The target is RNA 2',3'-cyclic phosphodiesterase from a Gammaproteobacteria bacterium.

Target sequence: MAASRARSVRGGAERERRRRVFFALWPDEGTREALVRATQLAVERSAGRATPRANLHVTVAFLGAVSAAELARIRQISSPPAARFVLSIDTLGFRPRARLLWAAPGTVPPALLELESWLWSELAELGISRERRAYLPHVTLARRARHVSETLTLVRWPVAEFVLVESSPGARSSVYEILETWPLK

Starting minibinder sequence: MSAEEELRALAEDYVENGSPSDEFDDDFFDDFDELIYELAYFFAERIGGLSPNDIYQFLYDFLT

Here is the predicted structure of the unmutated complex.
């Protein structure tokens, strides 16, 4: 309690200069339409708060707040050795503790795992690291959701690039801006 | 009570009751990692002795 109040002025200035960023797979419009169509019934039946269609994505590596200097280095990472792939979104899931409805690939492409691993290796060289855990790629569909049992129509998502995204506050949800795009091989 | 016990209590309260304060709207975040990250920073301001990254790792495992 007391410690958090004692940090207000200096901490506030540093936070205002930091930008919240993550690496992601971002759908093209055709894929986005297919995702919405495939998940619409489940999202409606979940009675949760639906992710806006513009914000549907798969996170690859979440970095959080970074300084301007860190961001400049992050934007200069080289192209990864990871190959292009098709992400087959075919599984609907639910996390009861988070009340989270999500869609995911039942089989994660090896190239996506290679991309995720490579990104964390590059970030570690910049001093940004986290504990290892299994990477479970998913699209967040709704929060404050109930569990629904639906068969998900397959969405084929051709992935030829990944992006660095900045998150900033919006009126009703985060606003996401793509800062940088890297091609896959 | 240890910092870890306090963290678990806050996490359990979040599961049961949702947003931990009027200052935190968990519906705002459309990315699960972003939600957990912001929640971790929120909890870190209230719990001494744990870094936001440690809290993030705990919350991610706890909520999945």
């Amino acid at each position: 309690m007391a410690a958090s109040r004692a940090r207000s002025v200096r901490g506030g200035a540093e936070r205002e200069r930091r930008r919240r960023v993550f690496f992601a797979l971002w759908p093209d419009e055709g894929t986005r339409e297919a995702l919405v169509r495939a998940t619409q019934l489940a999202v409606e039946r979940s009675a949760g708060r639906a992710t806006p269609r513009a914000n549907l994505h798969v996170t690859v590596a979440f970095l959080g707040a970074v300084s301007a200097a860190e961001l400049a280095r992050i934007r200069q990472i080289s192209s990864p050795p990871a190959a292009r792939f098709v992400l087959s979104i075919d599984t609907l899931g639910f996390r009861p503790r988070a009340r989270l409805l999500w869609a995911a690939p039942g089989t994660v492409p090896p190239a996506l795992l290679e991309l995720e691993s490579w990104l964390w290796s590059e970030l570690a060289e910049l001093g940004i690291s986290r504990e290892r855990r299994a990477y479970l790629p998913h699209v967040t569909l709704a929060r404050r959701a109930r569990h629904v049992s639906e068969t998900l129509t397959l969405v084929r998502w051709p992935v030829a690039e990944f992006v660095l995204v900045e998150s900033s506050p919006g009126a009703r949800s985060s606003v996401y801006e793509i800062l940088e795009t890297w091609p896959l091989k | 009570m240890s910092a870890e016990e306090e963290l678990r209590a806050l996490a359990e309260d979040y599961v049961e009751n949702g947003s931990p304060s009027d200052e935190f709207d968990d519906d705002f975040f459309d990315d699960f990692d972003e939600l957990i990250y912001e929640l971790a920073y929120f909890f870190a301001e209230r719990i001494g002795g744990l870094s936001p990254n440690d809290i993030y790792q705990f919350l991610y495992d706890f909520l999945t």

All structures and outcomes here come from computation, so each verdict reflects a predicted interface and not a measured affinity.

Step 1. With the starting design as the baseline, what does L63A do in the binder's third helix?

Result: It is expected to reduce affinity, and the baseline stays. Leu63 rests against the target's Arg97, whereas alanine only grazes that residue and its neighbors. Leucine probably supplies the reach needed to cover the hydrocarbon part of the arginine side chain.

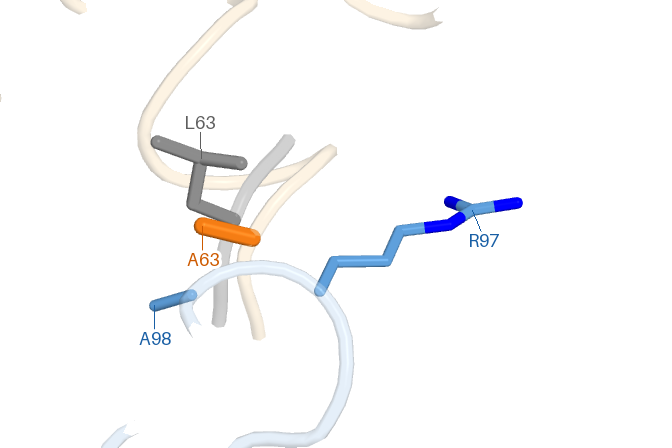
L63A beside target Arg97 and Ala98, with the old side chain gray, the new one orange and target residues blue. These views use one predicted model apiece and draw its polar contacts as dashes; the description keeps to bonds found in a majority of the models.

Step 2. How does the binder fare with S19E/D33T/E34D/E38L?

Result: It ranks far lower, with no reliable bound structure, and is dropped. In the baseline, loop residue Ser19 has no lasting target contact. In the second helix, Asp33 lies against target Phe62, Glu34 and Glu38 form salt bridges with target Arg20, and Glu34 also hydrogen-bonds to target Ser167, Ser174 and Tyr176. Shortening Glu34 could disrupt this network, but no single change can be blamed.

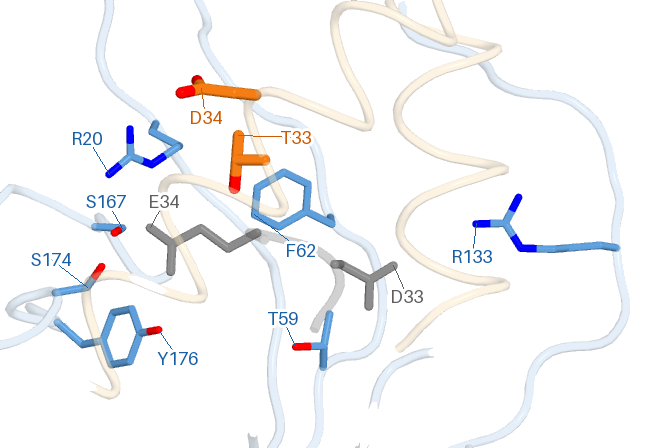
E34D and D33T, overlaid on the baseline pose, near target Arg20, Phe62, Ser167, Ser174 and Tyr176.

Step 3. What follows from D31S, in the loop before the second helix?

Result: The ranking is about the same, so Asp31 stays. Aspartate hydrogen-bonds to target His57 and Thr59, and through its backbone to Tyr176, while serine hardly meets the target. New hydrogen bonds from binder Phe28 and Asp30 to target Ser174 may compensate.

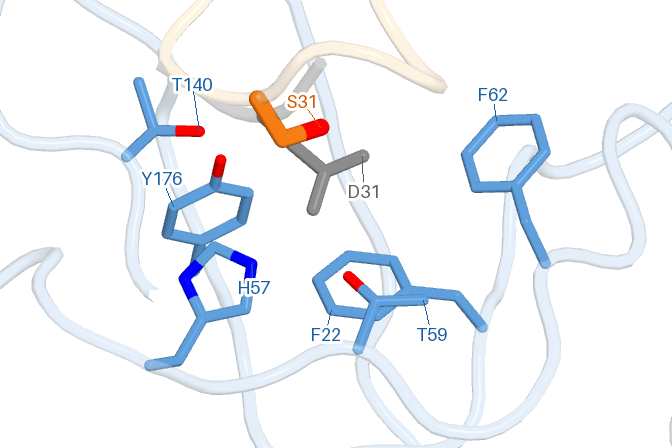
D31S with target His57, Thr59, Thr140 and Tyr176.

Step 4. Does D26Q, earlier in that loop, alter predicted binding?

Result: Hardly, and it is not kept. Both residues hydrogen-bond to target Arg143 through the backbone, a contact that needs no particular side chain.

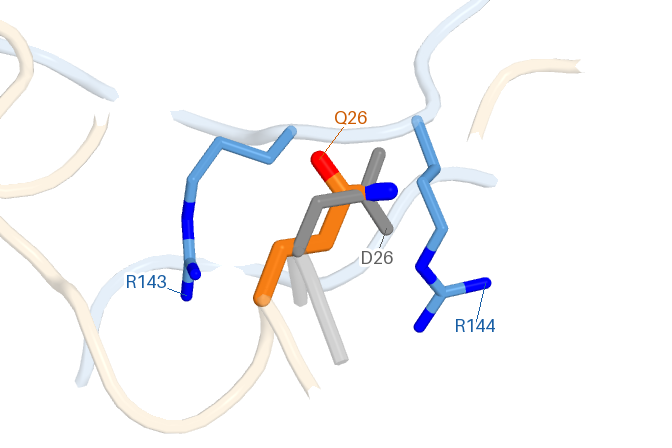
D26Q next to target Arg143 and Arg144.

Step 5. What is the effect of R46T in the second helix?

Result: The variant ranks level with the baseline and is set aside. Neither arginine nor threonine keeps a contact with the target, which likely explains the indifference.

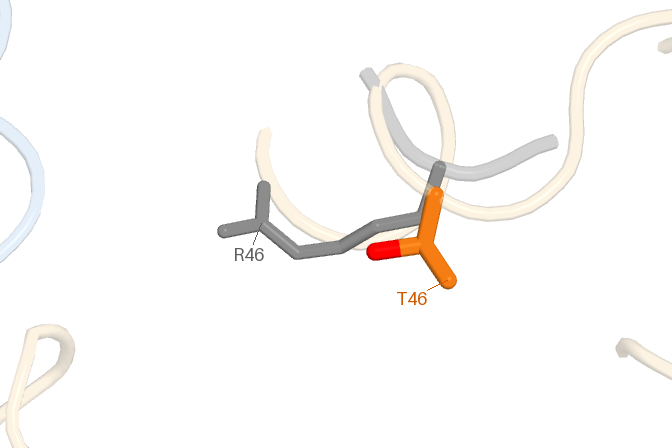
R46T, with no target residue close enough to be drawn.

Step 6. How does F32L, at the start of the second helix, compare?

Result: Predicted binding is essentially unchanged, and Phe32 remains. Phenylalanine sits against target Ala98 and Leu100; leucine keeps Leu100 and trades Ala98 for His138. Either hydrophobic side chain seems able to fill this spot.

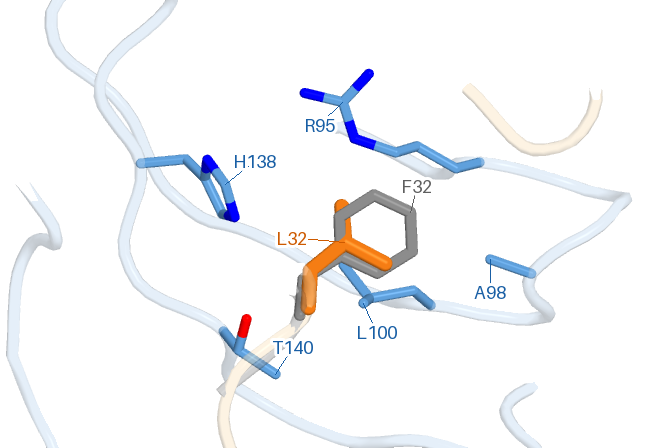
F32L among target Arg95, Ala98, Leu100 and His138.

Step 7. What happens with F29W/D30W/Y37L/E38Q?

Result: The combination is computed to be unfavorable and is discarded. Trp29 loses the backbone hydrogen bond that Phe29 makes to target Arg143. Trp30 gives up a salt bridge with target Arg49, though it packs there and hydrogen-bonds to Ser173 and Ser174. Leu37 retains only target Phe62 from tyrosine's wider footprint, and Gln38 loses the salt bridge to target Arg20. The cost cannot be assigned to any one change.

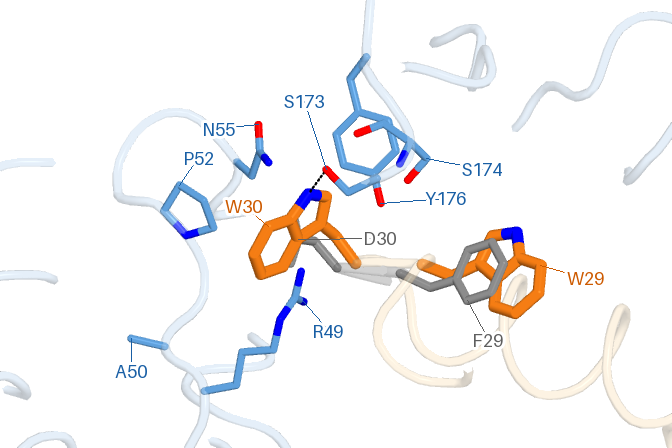
D30W and F29W near target Arg49, Pro52, Ser173, Ser174 and Tyr176.

Step 8. Where does F62Y, in the binder's third helix, rank?

Result: It ranks about even and is not adopted. Both rings lie against target Arg97, and both residues hydrogen-bond to it through the backbone. The added hydroxyl finds no target partner.

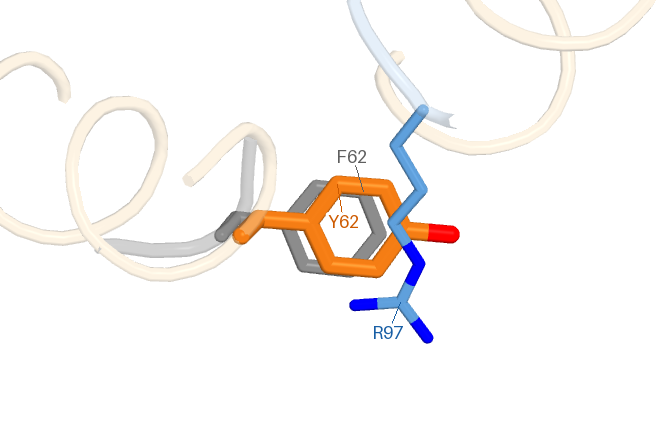
F62Y alongside target Arg97.

Step 9. What does E34M do in the second helix?

Result: This variant is a poorer predicted binder, so Glu34 stays. Methionine still packs against target Arg20 and Phe62, but loses the salt bridge to Arg20 and the hydrogen bonds to Ser167, Ser174 and Tyr176. Binder Asp30 also loses its salt bridge with target Arg49. Filling the space is apparently not enough where an arginine and several hydroxyls surround a carboxylate.

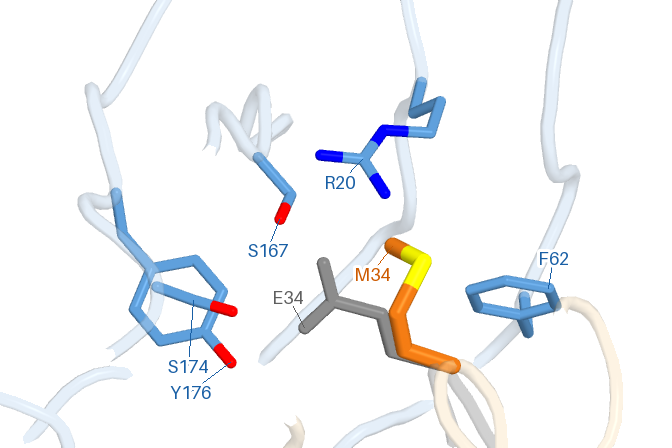
E34M with target Arg20, Phe62, Ser167, Ser174 and Tyr176.

Step 10. How does the third helix respond to L63R?

Result: The design is predicted to bind much worse, yields no dependable pose and is rejected. The change puts a positive charge where leucine touches target Arg97, so repulsion is a plausible cause. Together with L63A, it suggests that this position needs both bulk and nonpolar character.

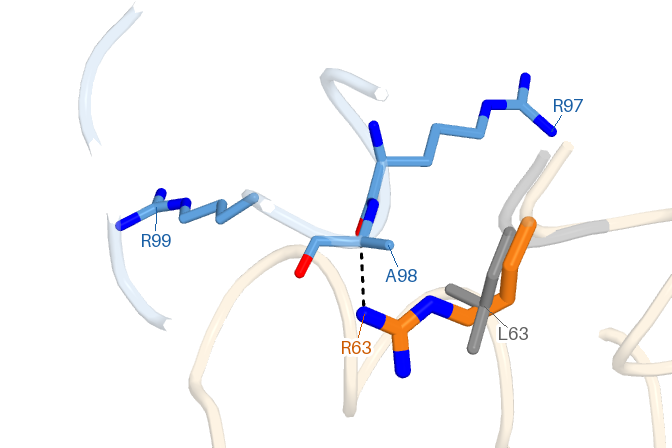
L63R near target Arg97, Ala98 and Arg99.

Step 11. What comes of Y37I in the second helix?

Result: It ranks lower, and Tyr37 is retained. Tyrosine spans target Arg20, Phe62 and Gly64 and hydrogen-bonds to the backbone of Ala65. Isoleucine reaches only Phe62, as leucine did in step 7. The long ring and its hydroxyl appear to suit this stretch of target strands better than a short aliphatic group.

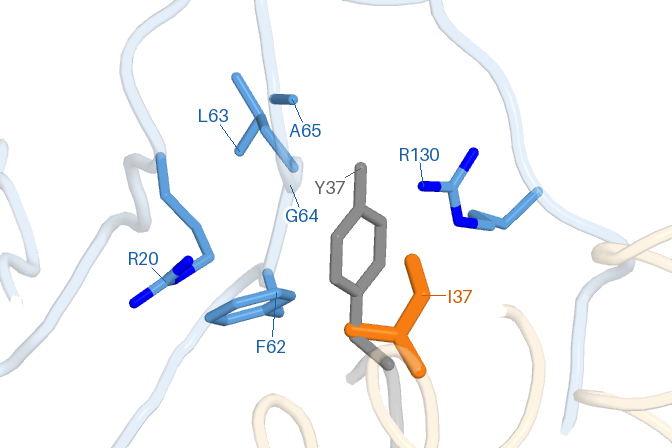
Y37I beside target Arg20, Phe62, Gly64 and Ala65.

Step 12. How does F29M/D31N/F32R/Y60V compare with the baseline?

Result: It is computed to be strongly unfavorable, with no trustworthy placement on the target, and is dropped. In the baseline, Phe29 bonds to target Arg143, Asp31 to His57 and Thr59, and Tyr60 in the third helix leans on target Arg133. Arg32 would bring charge to the nonpolar patch at target Ala98 and Leu100, a possible cause that this step does not isolate.

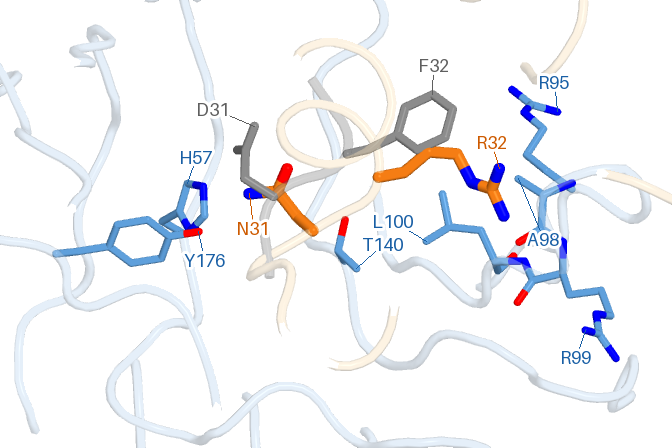
D31N and F32R, overlaid on the baseline pose, near target His57, Arg95, Ala98 and Leu100.

Step 13. What is the outcome of D26Q/D31W/Y37W/E38W?

Result: The variant ranks far lower, cannot be positioned with confidence and is not kept. D26Q alone made little difference, which points toward the tryptophans. They replace Asp31 at target His57 and Thr59, and Tyr37 and Glu38 beside target Arg20. Crowding is plausible, but their separate effects are unknown.

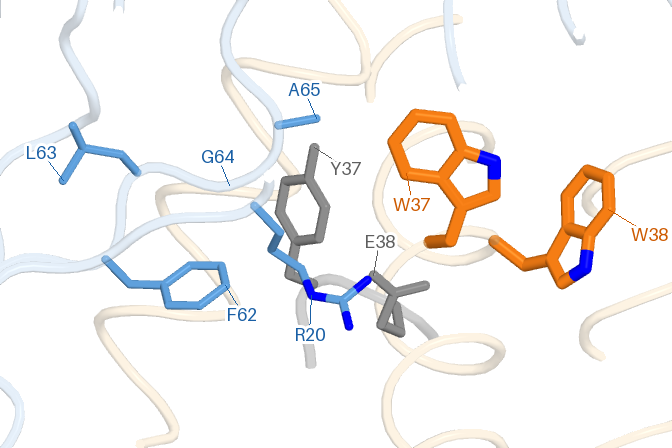
Y37W and E38W, overlaid on the baseline pose, near target Arg20, Phe62, Gly64 and Ala65.

Step 14. Does D61S, in the third helix, move the ranking?

Result: Not appreciably, and the baseline stands. Asp61 only brushes target Arg133 and serine has no lasting contact, so there seems little to lose.

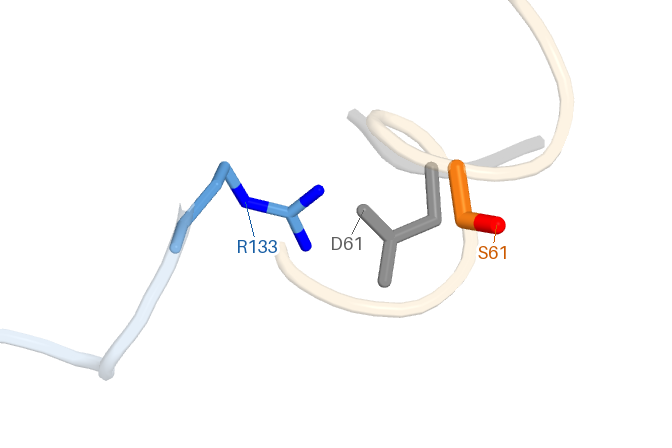
D61S near target Arg133.

Step 15. What does E38S do in the second helix?

Result: It is expected to enhance affinity and becomes the new baseline. A hydrogen bond to target Arg20 replaces the salt bridge, and binder Phe32 shifts its packing from target Ala98 to Arg95. Since Glu34 already pairs with Arg20, a small polar neighbor may fit better than another long acid, though the contacts do not fully explain the gain.

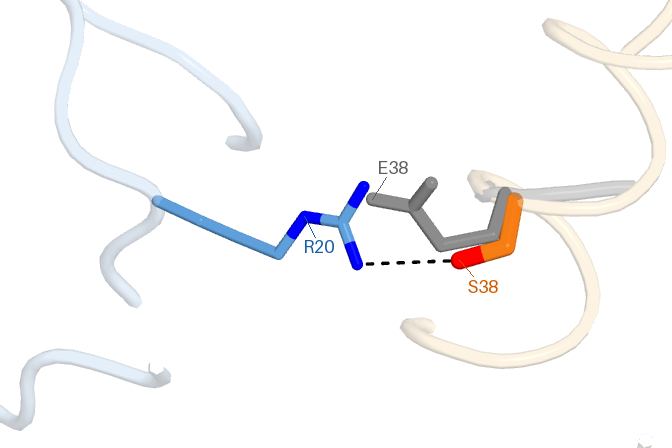
E38S next to target Arg20.

Step 16. On the baseline carrying Ser38, how does Y41E in the same helix fare?

Result: Predicted binding stays about the same, and the change is left out. Tyr41 has no persistent target contact, while glutamate forms a salt bridge with target Arg20. As in the previous step, an extra acid at this arginine brings no evident benefit.

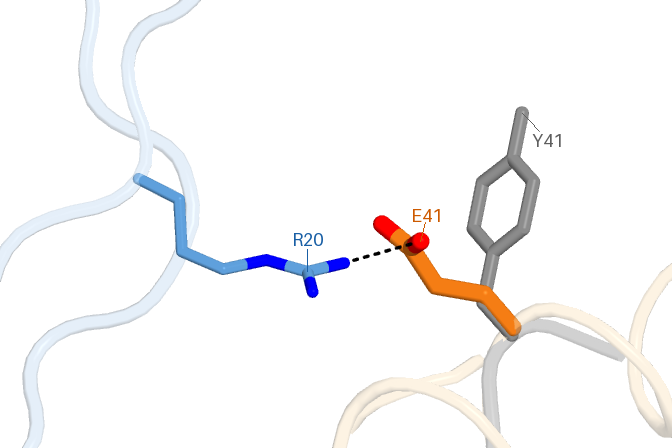
Y41E with target Arg20.

Step 17. What follows from D30F, in the loop before the second helix?

Result: The design is predicted to bind better, and Phe30 joins Ser38 in the baseline. Aspartate had a salt bridge with target Arg49 and a hydrogen bond to Asn55. Phenylalanine instead packs against target Arg49, Ala50, Thr51, Pro52, Arg143 and Ser173, and its backbone hydrogen-bonds to Thr140. Binder Asp27 takes over the salt bridge to Arg49. The gain probably comes from covering more surface while that charge stays paired. Tryptophan also packed here in step 7, but the accompanying changes obscure its effect.

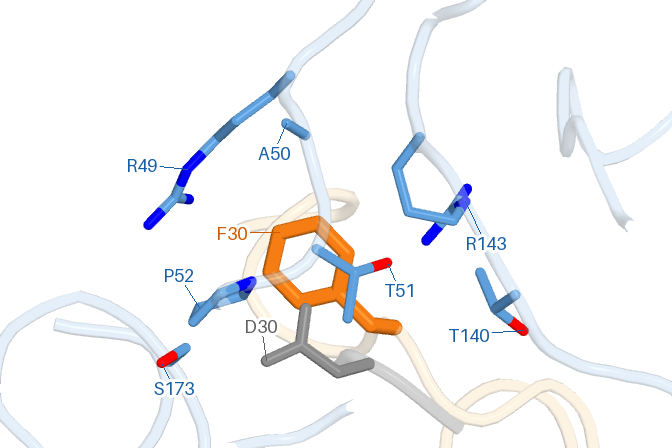
D30F among target Arg49, Ala50, Thr51, Pro52, Thr140, Arg143 and Ser173.

Step 18. How does E23Q/F28Q/D31N/Y56Q compare with this baseline?

Result: It ranks higher and is carried forward. Phe28 lay along the target loop from Pro169 to Ser174; Gln28 instead hydrogen-bonds to the backbone of Gly170 and Ser174. Asn31 keeps aspartate's hydrogen bonds to target His57 and Thr59. Loop residue Gln23 and third-helix Gln56 lose only glancing contacts. Elsewhere, binder Tyr14 gains a hydrogen bond to target Arg143, while Asp27 loses its salt bridge to Arg49. The new bonds at Gln28 are a plausible contributor, but the credit belongs to the set.

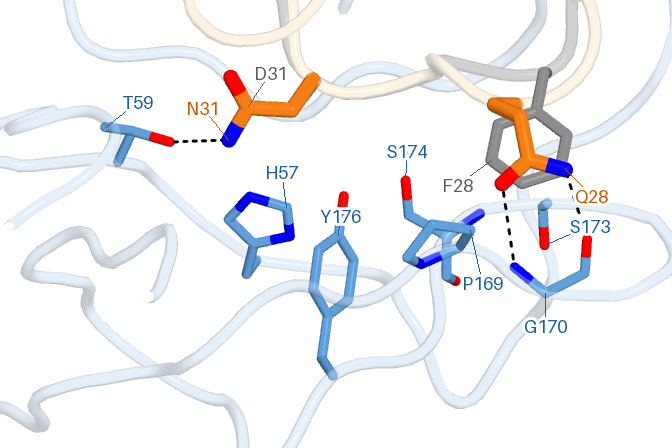
F28Q and D31N with target His57, Thr59, Gly170, Ser173 and Ser174.

The best design overall carries E23Q/F28Q/D30F/D31N/E38S/Y56Q. It ranks far higher than the start, and its interface is predicted with confidence.

Final sequence: MSAEEELRALAEDYVENGSPSDQFDDDQFFNFDELIYSLAYFFAERIGGLSPNDIQQFLYDFLT

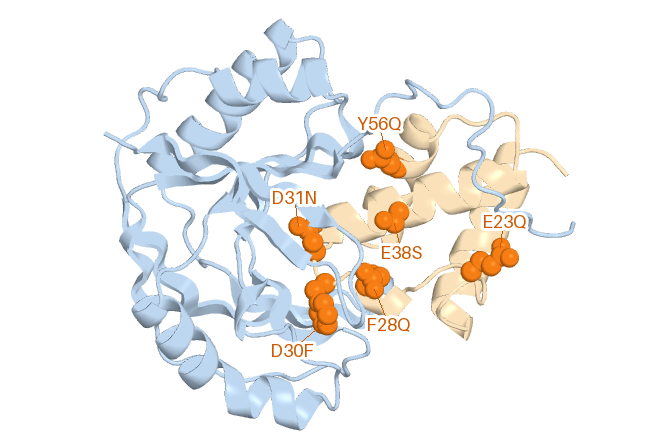
The whole final complex, with the target pale blue, the binder pale orange and side chains that differ from the start as orange spheres.

For this target, the predictions favor a binder that meets an arginine-rich surface with well-placed polar groups and broad packing. Around target Arg20, they favor a glutamate at binder position 34, a tyrosine at 37 and a small polar serine at 38. In the binder's loop, they favor phenylalanine at 30, against the target segment from Arg49 to Pro52, and the best design flanks it with hydrogen-bonding amides at 28 and 31. Binder position 32 accepts phenylalanine or leucine against target Leu100. At target Arg97, either phenylalanine or tyrosine serves at binder position 62, with leucine preferred at 63.

The predictions argue against shrinking Leu63 or making it positive, replacing Glu34 with a nonpolar residue, swapping Tyr37 for a short aliphatic one, and introducing several tryptophans at once. They show little reward for extra acids near target Arg20, or for the substitutions tried at binder positions 26, 46 and 61.